The target was ribonuclease H from Phyllobacteriaceae.

Target sequence: MANRLIAAGSAPKAKKVTDGVHHGGHFRGKKGNRHRGSRSAPRAVFDRALPPGLVVYADGCCDPNPGPGGWGFVAYRDGVEIHAETGGSLQTTNNVMEMTGVLMALQWLAGCADRTGARLFSDSSYVVNGCNDWRHGWKKKGWRRGVEKPLANPDLWRELDAALTAVPIKLEWCKGHAGIIGNERADELSVDGRDEAIEAAQAADPIRQQLAYVA

Starting nanobody, numbered sequentially along the chain: QVQLVESGGGLVQAGDSLRLSCAASGRTSDINTMAWFRQAPGKEREFVAAINWKYGIVYYADSVRGRFTISKDNAKNTVNLRMNSLKSEDTAIYYCAALVGKFIFLSKNPSDYDYWGQGTQVTVSS

Computed backbone of the complex, before any changes:
Amino acid sequence: MANRLIAAGSAPKAKKVTDGVHHGGHFRGKKGNRHRGSRSAPRAVFDRALPPGLVVYADGCCDPNPGPGGWGFVAYRDGVEIHAETGGSLQTTNNVMEMTGVLMALQWLAGCADRTGARLFSDSSYVVNGCNDWRHGWKKKGWRRGVEKPLANPDLWRELDAALTAVPIKLEWCKGHAGIIGNERADELSVDGRDEAIEAAQAADPIRQQLAYVA
Amino acid sequence: QVQLVESGGGLVQAGDSLRLSCAASGRTSDINTMAWFRQAPGKEREFVAAINWKYGIVYYADSVRGRFTISKDNAKNTVNLRMNSLKSEDTAIYYCAALVGKFIFLSKNPSDYDYWGQGTQVTVSS
């Protein structure tokens, strides 16, 4: 069994969060052991540096869930941020935003002249497992979990399948909220997108009704 | 088979607001994404904003982010662009576009869009 990753939980509460924010309270990543004789912060240092080559991190958030959400992705080449995108939705779910972040990252990769060796990270086990594994079975069943068993977000899974056909890549899972530079940047972008959606809803004064219905 | 008609353009002063509308008719059930593009004289057509129809997911060009808002009205098959804090560099012909029946999600690329309106002029004076 894979880890019990809960990437699709709620958005982090505050930046100054050493508090493990309601999101599962996992121990930090590994400690960096550079100049510290003893290992005093065991989990925070798990491979926080950006990998070499072309690497992309995607993330999504939605708070409340369902409700306003955002998606984002960032691309690095040899540790240098070369591209970033963000967007949002007034009424969505965390899983839809996580899927959207990955989908937009794949669309960007499809347009790259040289994507040799590209790596794509997400902290959503739903998206990683769906993209790498589960979608193949769903596709054979006509985008269902079984006879008369509907699949959530089937249109978005079709979009992801088409994108992964154009850019064959195996997604890599990364631990959310663990100091991983690219994932934290993607999370920041997703929050920016959510905040933009909230501000747009507030500016849409004539529509006073809640945008909470439906998505 | 999809027709798009823009409205709401005009001459305004810097700092003013305008609201553009794009009404879609014809075979609108296949619309995946609607977008606004703009073209200033002598420049290439540039992306402004897009909205995915089913999921309501929006996407903005950096130059308009925070000032422009794209929204949809499913009952009227209409997409709107509310433009606040207009600047002289926003002066352009604004085009509505529709992406139909493709596996392309929220595209900035004009060549991905299947149907285009005739455009509406927005002029922002000092």

All structures and outcomes described here were computed, not measured by experiment.

The first variant carried F103G and I104D in the binder's CDR3 loop. Phe103 had rested on target Ala162, while Ile104 had only grazed target Gln107 and Glu159. With these substitutions, the binder was predicted to hold the target more firmly, and the variant became the parent sequence, the basis for further changes and comparisons.

The Gly103 backbone formed a hydrogen bond to target Glu159, and Asp104 stayed at the margin. Binder Tyr55 and Lys102 gained packing on target Asp155 and Arg158, respectively. The loop may have settled more closely against this helix, although neither substitution could be credited alone.

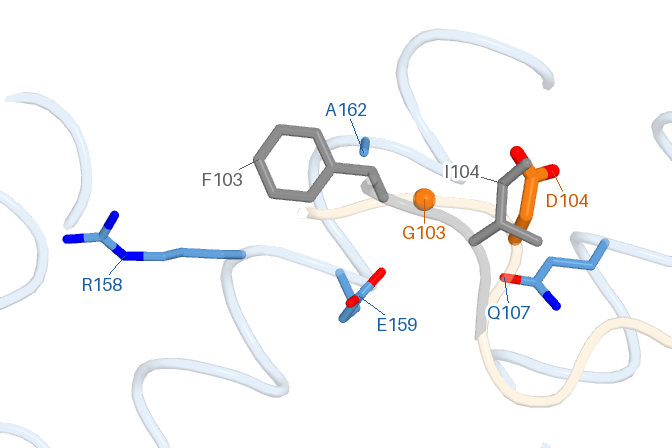
F103G and I104D near target Gln107, Glu159 and Ala162, with old side chains in gray, new ones in orange and target residues in blue. Each close-up shows one of several predicted models, with close polar atoms joined by dashes; only those that persist from model to model count as bonds in the text.

Next came G101M, F105T and K108T, all in CDR3. Gly101 had brushed target Glu159, and Lys108 had formed a salt bridge with target Glu85. Phe105 had packed against target Leu103, Leu156 and Glu159, with a backbone hydrogen bond to Gln107. The predicted effect was a much looser hold, and the parent sequence was kept. No reliable bound arrangement emerged. Losing a large hydrophobic ring and a charge pair together was a plausible cause.

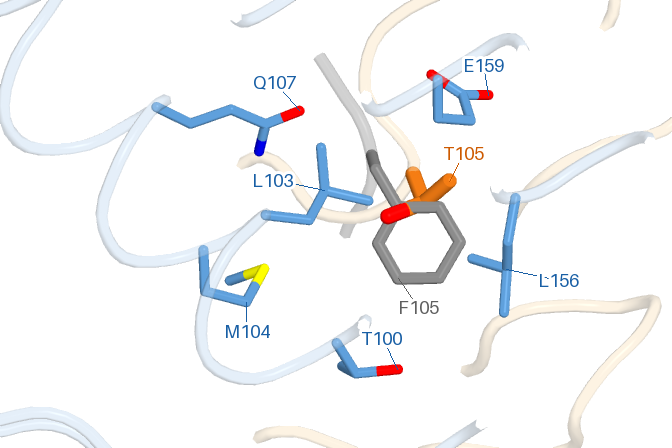
F105T overlaid on the parent's pose, near target Leu103, Leu156 and Glu159.

Another variant combined K102V, G103Y and D104I. Binder Lys102 had lain against target Glu159 and the similarly positive Arg158, Gly103 had bonded to Glu159, and Asp104 had skimmed target Gln107. The computed verdict was neutral, so the parent sequence stayed.

Val102 kept contact with target Glu159, while Tyr103 retained the backbone hydrogen bond and reached target Ala162. Ile104 remained peripheral. The backbone bond therefore did not require glycine, and this stretch seemed fairly tolerant, though opposing effects could have cancelled.

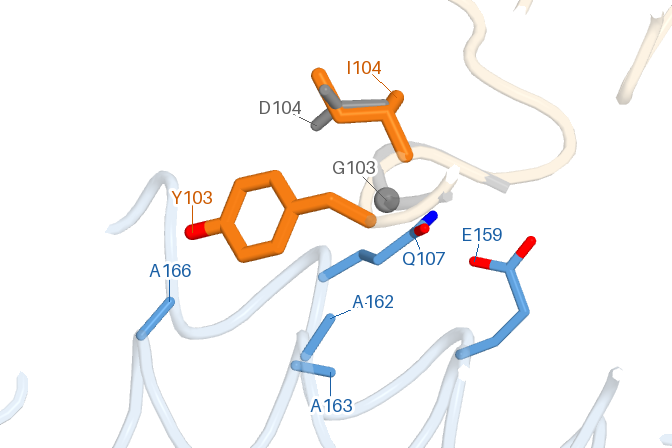
G103Y and D104I beside target Gln107, Glu159 and Ala162.

Y55P replaced a CDR2 tyrosine that had leaned on target Asp155 and Leu156. With proline there, the binder was predicted to hold the target far less firmly, and the substitution was dropped. The complex could not be modelled with confidence. Proline lacks the reach of tyrosine and restricts the backbone, so it may have both removed packing and distorted the loop.

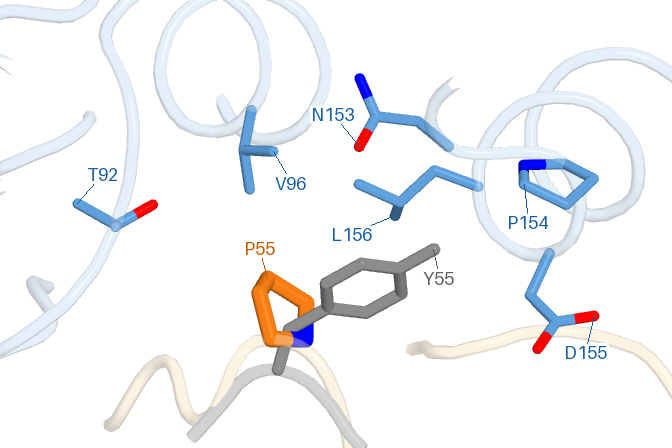
Y55P overlaid on the parent's pose, near target Val96, Asp155 and Leu156.

G56L and F105L put leucines into two binder loops. The Gly56 backbone had bonded to target Ser89, and Phe105 had spanned target Leu103, Leu156 and Glu159. The modelled hold became much looser, and neither substitution was kept.

Leu56 preserved the bond to Ser89, but Leu105 touched only Leu103. Target Glu159 lost its hydrogen bonds to binder Asn32 and Gly103, and binder Tyr60 left target Glu196, although Tyr55 gained target Val96. Leucine probably filled the ring's space poorly, but a cost from G56L could not be excluded.

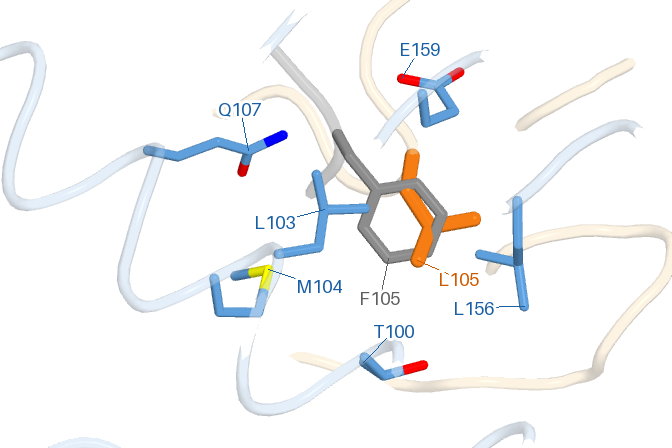
F105L among target Leu103, Met104, Leu156 and Glu159.

L106Q altered the CDR3 leucine that had sat against target Met104. The computed verdict was a large loss, and leucine was retained. The variant had no dependable placement on the target. Glutamine is close to leucine in size but ends in a polar amide, which suggested that the surface around Met104 favored a nonpolar partner.

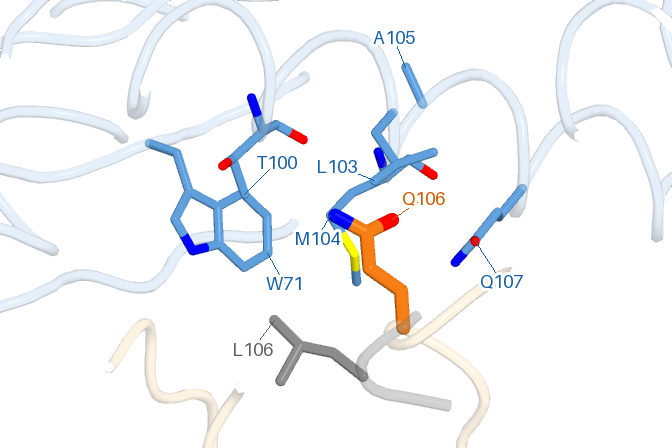
L106Q overlaid on the parent's pose, near target Trp71, Leu103 and Met104.

G103Q was paired with F105Y. Binder Gly103 had supplied the backbone bond to target Glu159, and Phe105 had contacted target Leu103 and Leu156. With this pair, the binder was expected to grip far less firmly, and the parent sequence stood. No trustworthy contacts were available to explain the result. The added hydroxyl may have been hard to accommodate beside the target's leucines, but the glutamine could also have contributed.

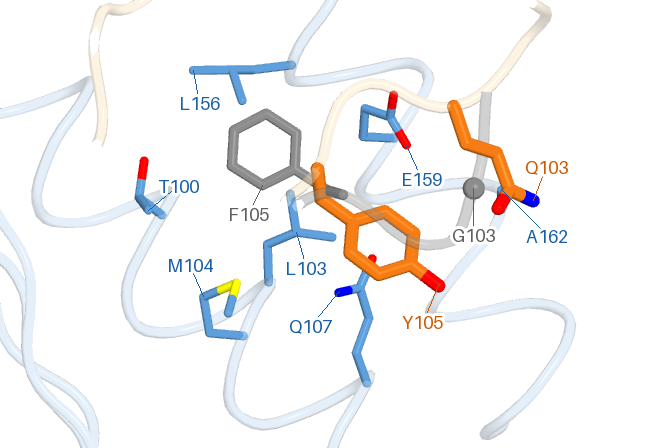
F105Y and G103Q overlaid on the parent's pose, near target Leu103, Leu156, Glu159 and Ala162.

Y55I and L106R changed CDR2 and CDR3 together. Tyr55 had covered target Asp155 and Leu156, and Leu106 had met target Met104. The predicted effect was a far looser hold, so both were discarded. The model gave no convincing complex. Arginine would have brought a charge to a hydrophobic contact, echoing the trouble with glutamine there, while isoleucine may not have reached as far as the tyrosine ring.

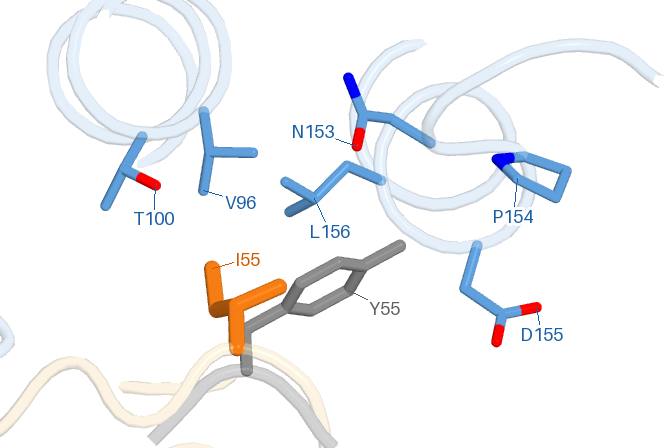
Y55I overlaid on the parent's pose, near target Val96, Asp155 and Leu156.

G101A added a methyl group where the binder had only just reached target Glu159, and F105G removed the side chain lying on target Leu103 and Leu156. The prediction was a heavy loss, and the parent sequence was unchanged. The binding geometry was left uncertain. A vacancy in place of the ring, together with a more flexible loop, seemed the likelier cause, though the two substitutions were not separated.

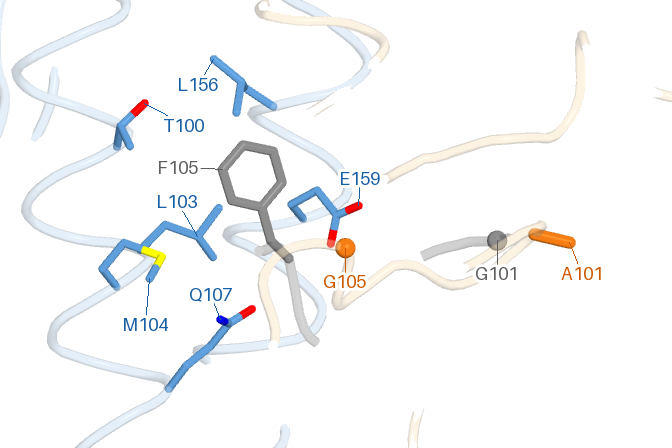
F105G and G101A overlaid on the parent's pose, near target Leu103, Leu156 and Glu159.

Y59P replaced a CDR2 residue that had packed against target Trp71, Glu85 and Met104 and hydrogen-bonded to Glu85. With this substitution, the binder was predicted to hold much less firmly, and tyrosine stayed. No reliable complex was obtained. Proline could supply neither the aromatic surface nor the hydroxyl, and it may also have disturbed the backbone pairing of neighboring Val58 with target Gly88.

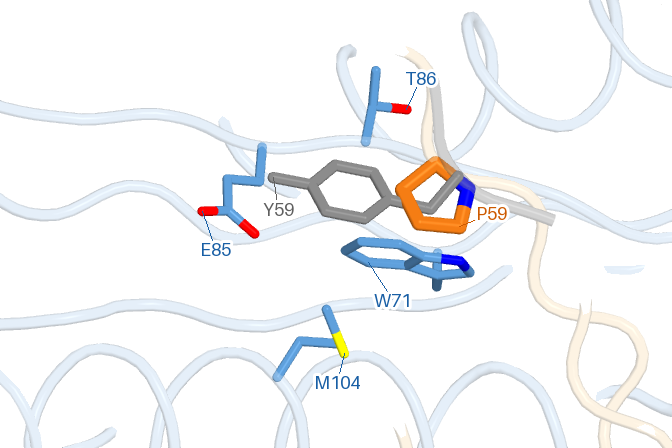
Y59P overlaid on the parent's pose, near target Trp71, Glu85 and Met104.

F105V was tested alone, replacing the binder ring that had touched target Leu103, Leu156 and Glu159. The computed verdict was a large loss, and valine was not carried forward. Its contacts could not be assigned with confidence. Because only one residue changed, this variant indicated that hydrophobic character was not enough at position 105, where size and shape probably mattered too.

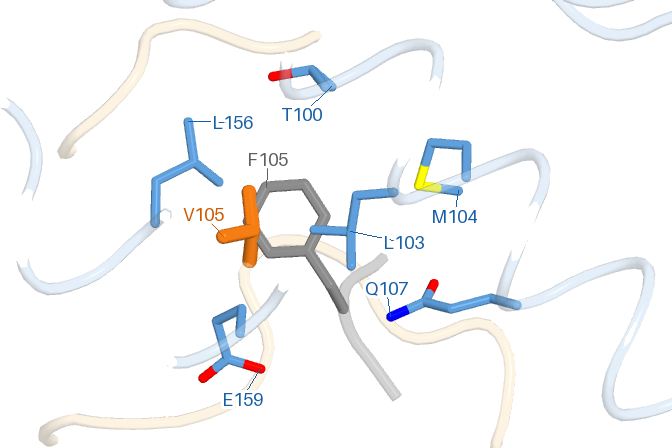
F105V with target Leu103, Met104, Leu156 and Glu159.

K102E and K108R changed two CDR3 lysines. Lys102 had lain against target Arg158 and Glu159, and Lys108 had paired with target Glu85. The expected hold was far looser, and the parent sequence was retained.

No credible arrangement emerged to explain this. Glutamate might have attracted Arg158, but it would also have approached the target's acidic Asp155 and Glu159. Arginine preserved the charge at binder position 108 while changing its shape, so either substitution could have been responsible.

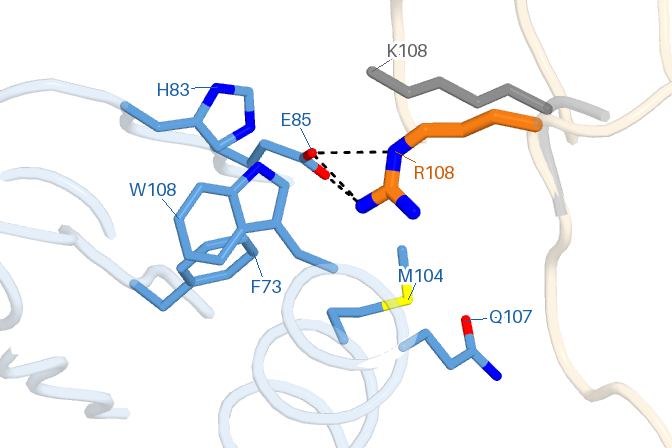
K108R near target Glu85, Met104 and Trp108.

F105I placed isoleucine where the binder's phenylalanine had contacted target Leu103, Leu156 and Glu159 and bonded through its backbone to Gln107. The predicted verdict was a loss, and phenylalanine remained.

The binder shifted. Ile105 lay against target Asp155, Leu156 and Glu159, and its backbone bonded to Glu159 instead. Binder Tyr55 gained a hydrogen bond to target Asp155, but Tyr59 lost target Glu85, Asn32 lost its bond to Glu159, and binder Asp104 came near that same negative charge. The branched side chain apparently fitted only at the expense of contacts elsewhere.

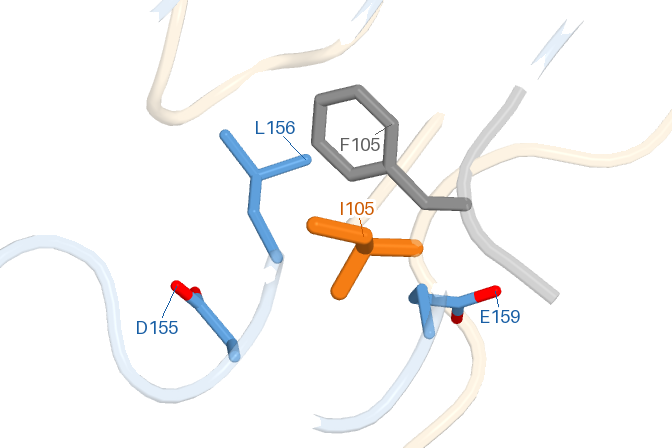
F105I near target Asp155, Leu156 and Glu159, with the parent overlaid on the variant's pose.

K102Y replaced the binder lysine that had rested on target Arg158 and Glu159, close to the arginine's positive charge. With tyrosine, the binder was predicted to hold the target more firmly, and this variant became the parent sequence.

Tyr102 packed along target Asp155, Arg158 and Glu159 and hydrogen-bonded to Asp155, while binder Tyr55 gained a bond to the Asp155 backbone. Relief of repulsion may have helped. However, valine and glutamate had also removed the positive charge, in combined variants that brought no gain, so the ring and its hydroxyl probably contributed.

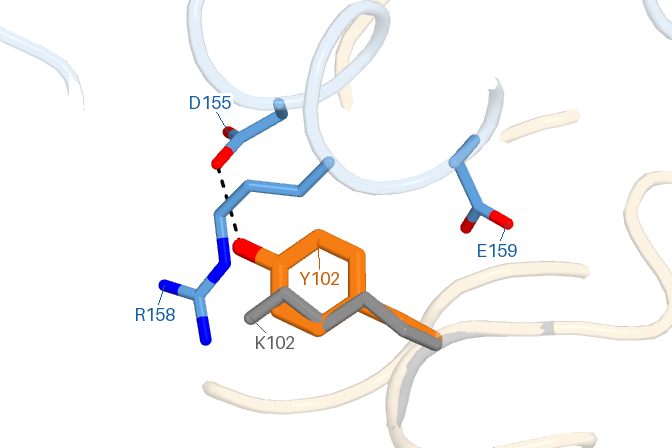
K102Y beside target Asp155, Arg158 and Glu159.

Y55F, G56N and Y59I were then made in CDR2. Tyr55 had touched target Asp155 and Leu156 and bonded to the Asp155 backbone. Gly56 had bonded to target Ser89, and Tyr59 had engaged target Trp71, Glu85 and Met104. The modelled effect was a looser hold, and the set was not kept.

In a shifted pose, Phe55 retained only Leu156 and Ile59 only Trp71. Asn56 kept the backbone bond, binder Tyr102 gained a bond to target Arg158, and Val58 lost its packing on target Gly88. Losing the polar contacts and some packing of both replaced tyrosines was a likely explanation.

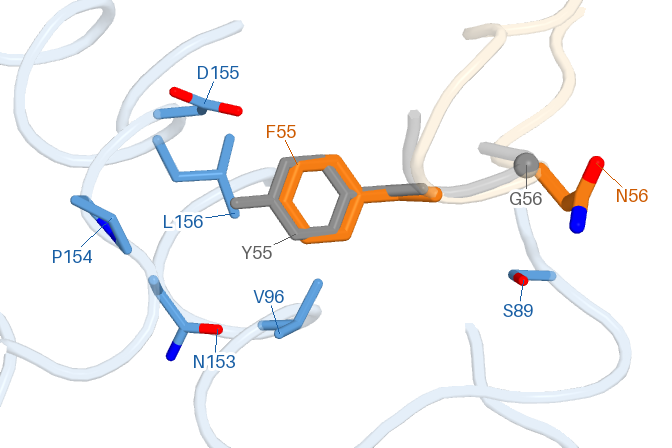
Y55F and G56N near target Ser89, Asp155 and Leu156.

Y55V, G56E and L106G altered the binder's contacts with target Asp155 and Leu156, with Ser89, and with Met104, respectively. The computed verdict was a large loss, leaving the parent sequence in place. The variant could not be positioned reliably. Shrinking two packing residues probably weakened both loops' contacts, while the glutamate's role remained unknown.

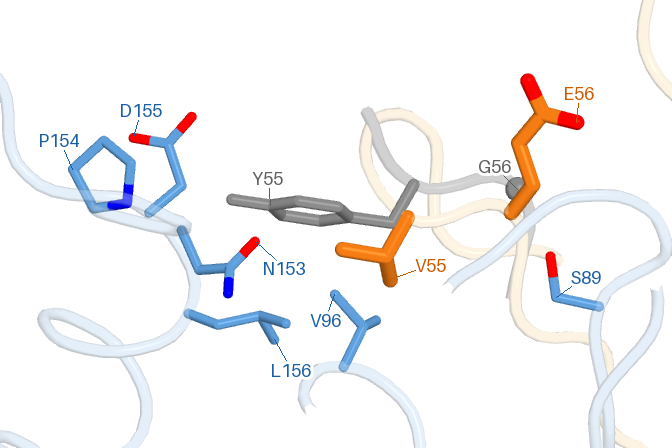
Y55V and G56E overlaid on the parent's pose, near target Ser89, Asp155 and Leu156.

N52Y and V58I in CDR2 were combined with D112N in CDR3. Neither Asn52 nor Asp112 had touched the target consistently, whereas Val58 had packed on target Gly88 and paired with its backbone. With these substitutions, the binder was predicted to hold more firmly, and all three were carried forward.

Tyr52 packed against target Leu156 and Glu159 and hydrogen-bonded to Glu159. Ile58 kept the Gly88 pairing and added a backbone bond to target Trp71, while Asn112 made no lasting contact. Binder Tyr55, Ile57 and Phe105 gained packing on target Asn153, Leu156 and Thr100, respectively, although the bonds from Asn32 to target Glu159 and from Tyr55 to target Asp155 disappeared. Tyr52 plausibly filled unused space, but its contribution was not isolated.

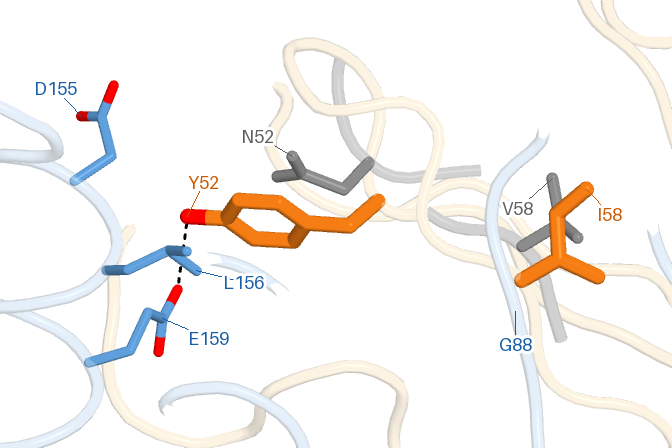
V58I and N52Y with target Gly88, Leu156 and Glu159.

That variant was the best overall, with a confidently modelled interface and far better predicted binding than the starting nanobody. It carried N52Y, V58I, K102Y, F103G, I104D and D112N.

Final sequence: QVQLVESGGGLVQAGDSLRLSCAASGRTSDINTMAWFRQAPGKEREFVAAIYWKYGIIYYADSVRGRFTISKDNAKNTVNLRMNSLKSEDTAIYYCAALVGYGDFLSKNPSNYDYWGQGTQVTVSS

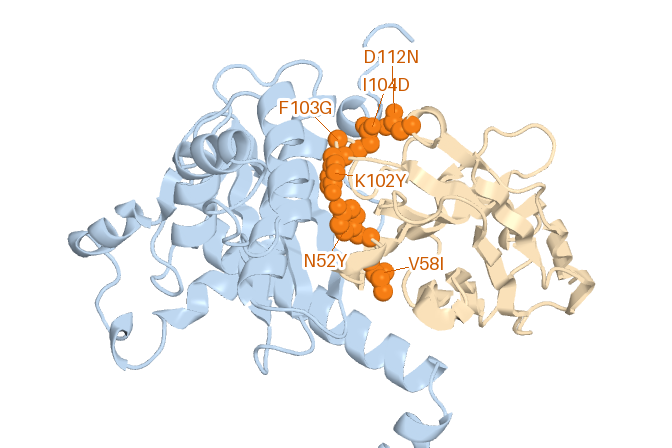
The whole final complex, with the target in pale blue, the binder in pale orange and side chains that differ from the start as orange spheres.

Taken together, the predictions favored a hydrophobic center bordered by tyrosines. At the center, binder Phe105 covered target Thr100, Leu103, Met104 and Leu156, with Leu106 on Met104 and the unvaried Ile57 on Val96, Met97 and Leu156. Around it, binder Tyr52, Tyr59 and Tyr102 combined packing with hydrogen bonds to target Glu159, Glu85 and Asp155, respectively, and Tyr55 added a broad packing surface. Backbone bonds from binder positions 55, 56, 58, 103 and 105 supported the fit, as did salt bridges from the untested Lys54 and Arg65 to target Asp155 and Glu196.

The predictions disfavored smaller aliphatic residues at binder position 105, polar glutamine at 106, and proline at 55 or 59. Every variant that replaced Tyr55, Tyr59, Phe105 or Leu106 fared worse. The predicted gains came from keeping those residues and adding contacts around them, especially along the target helix that bears Asp155, Leu156, Arg158 and Glu159.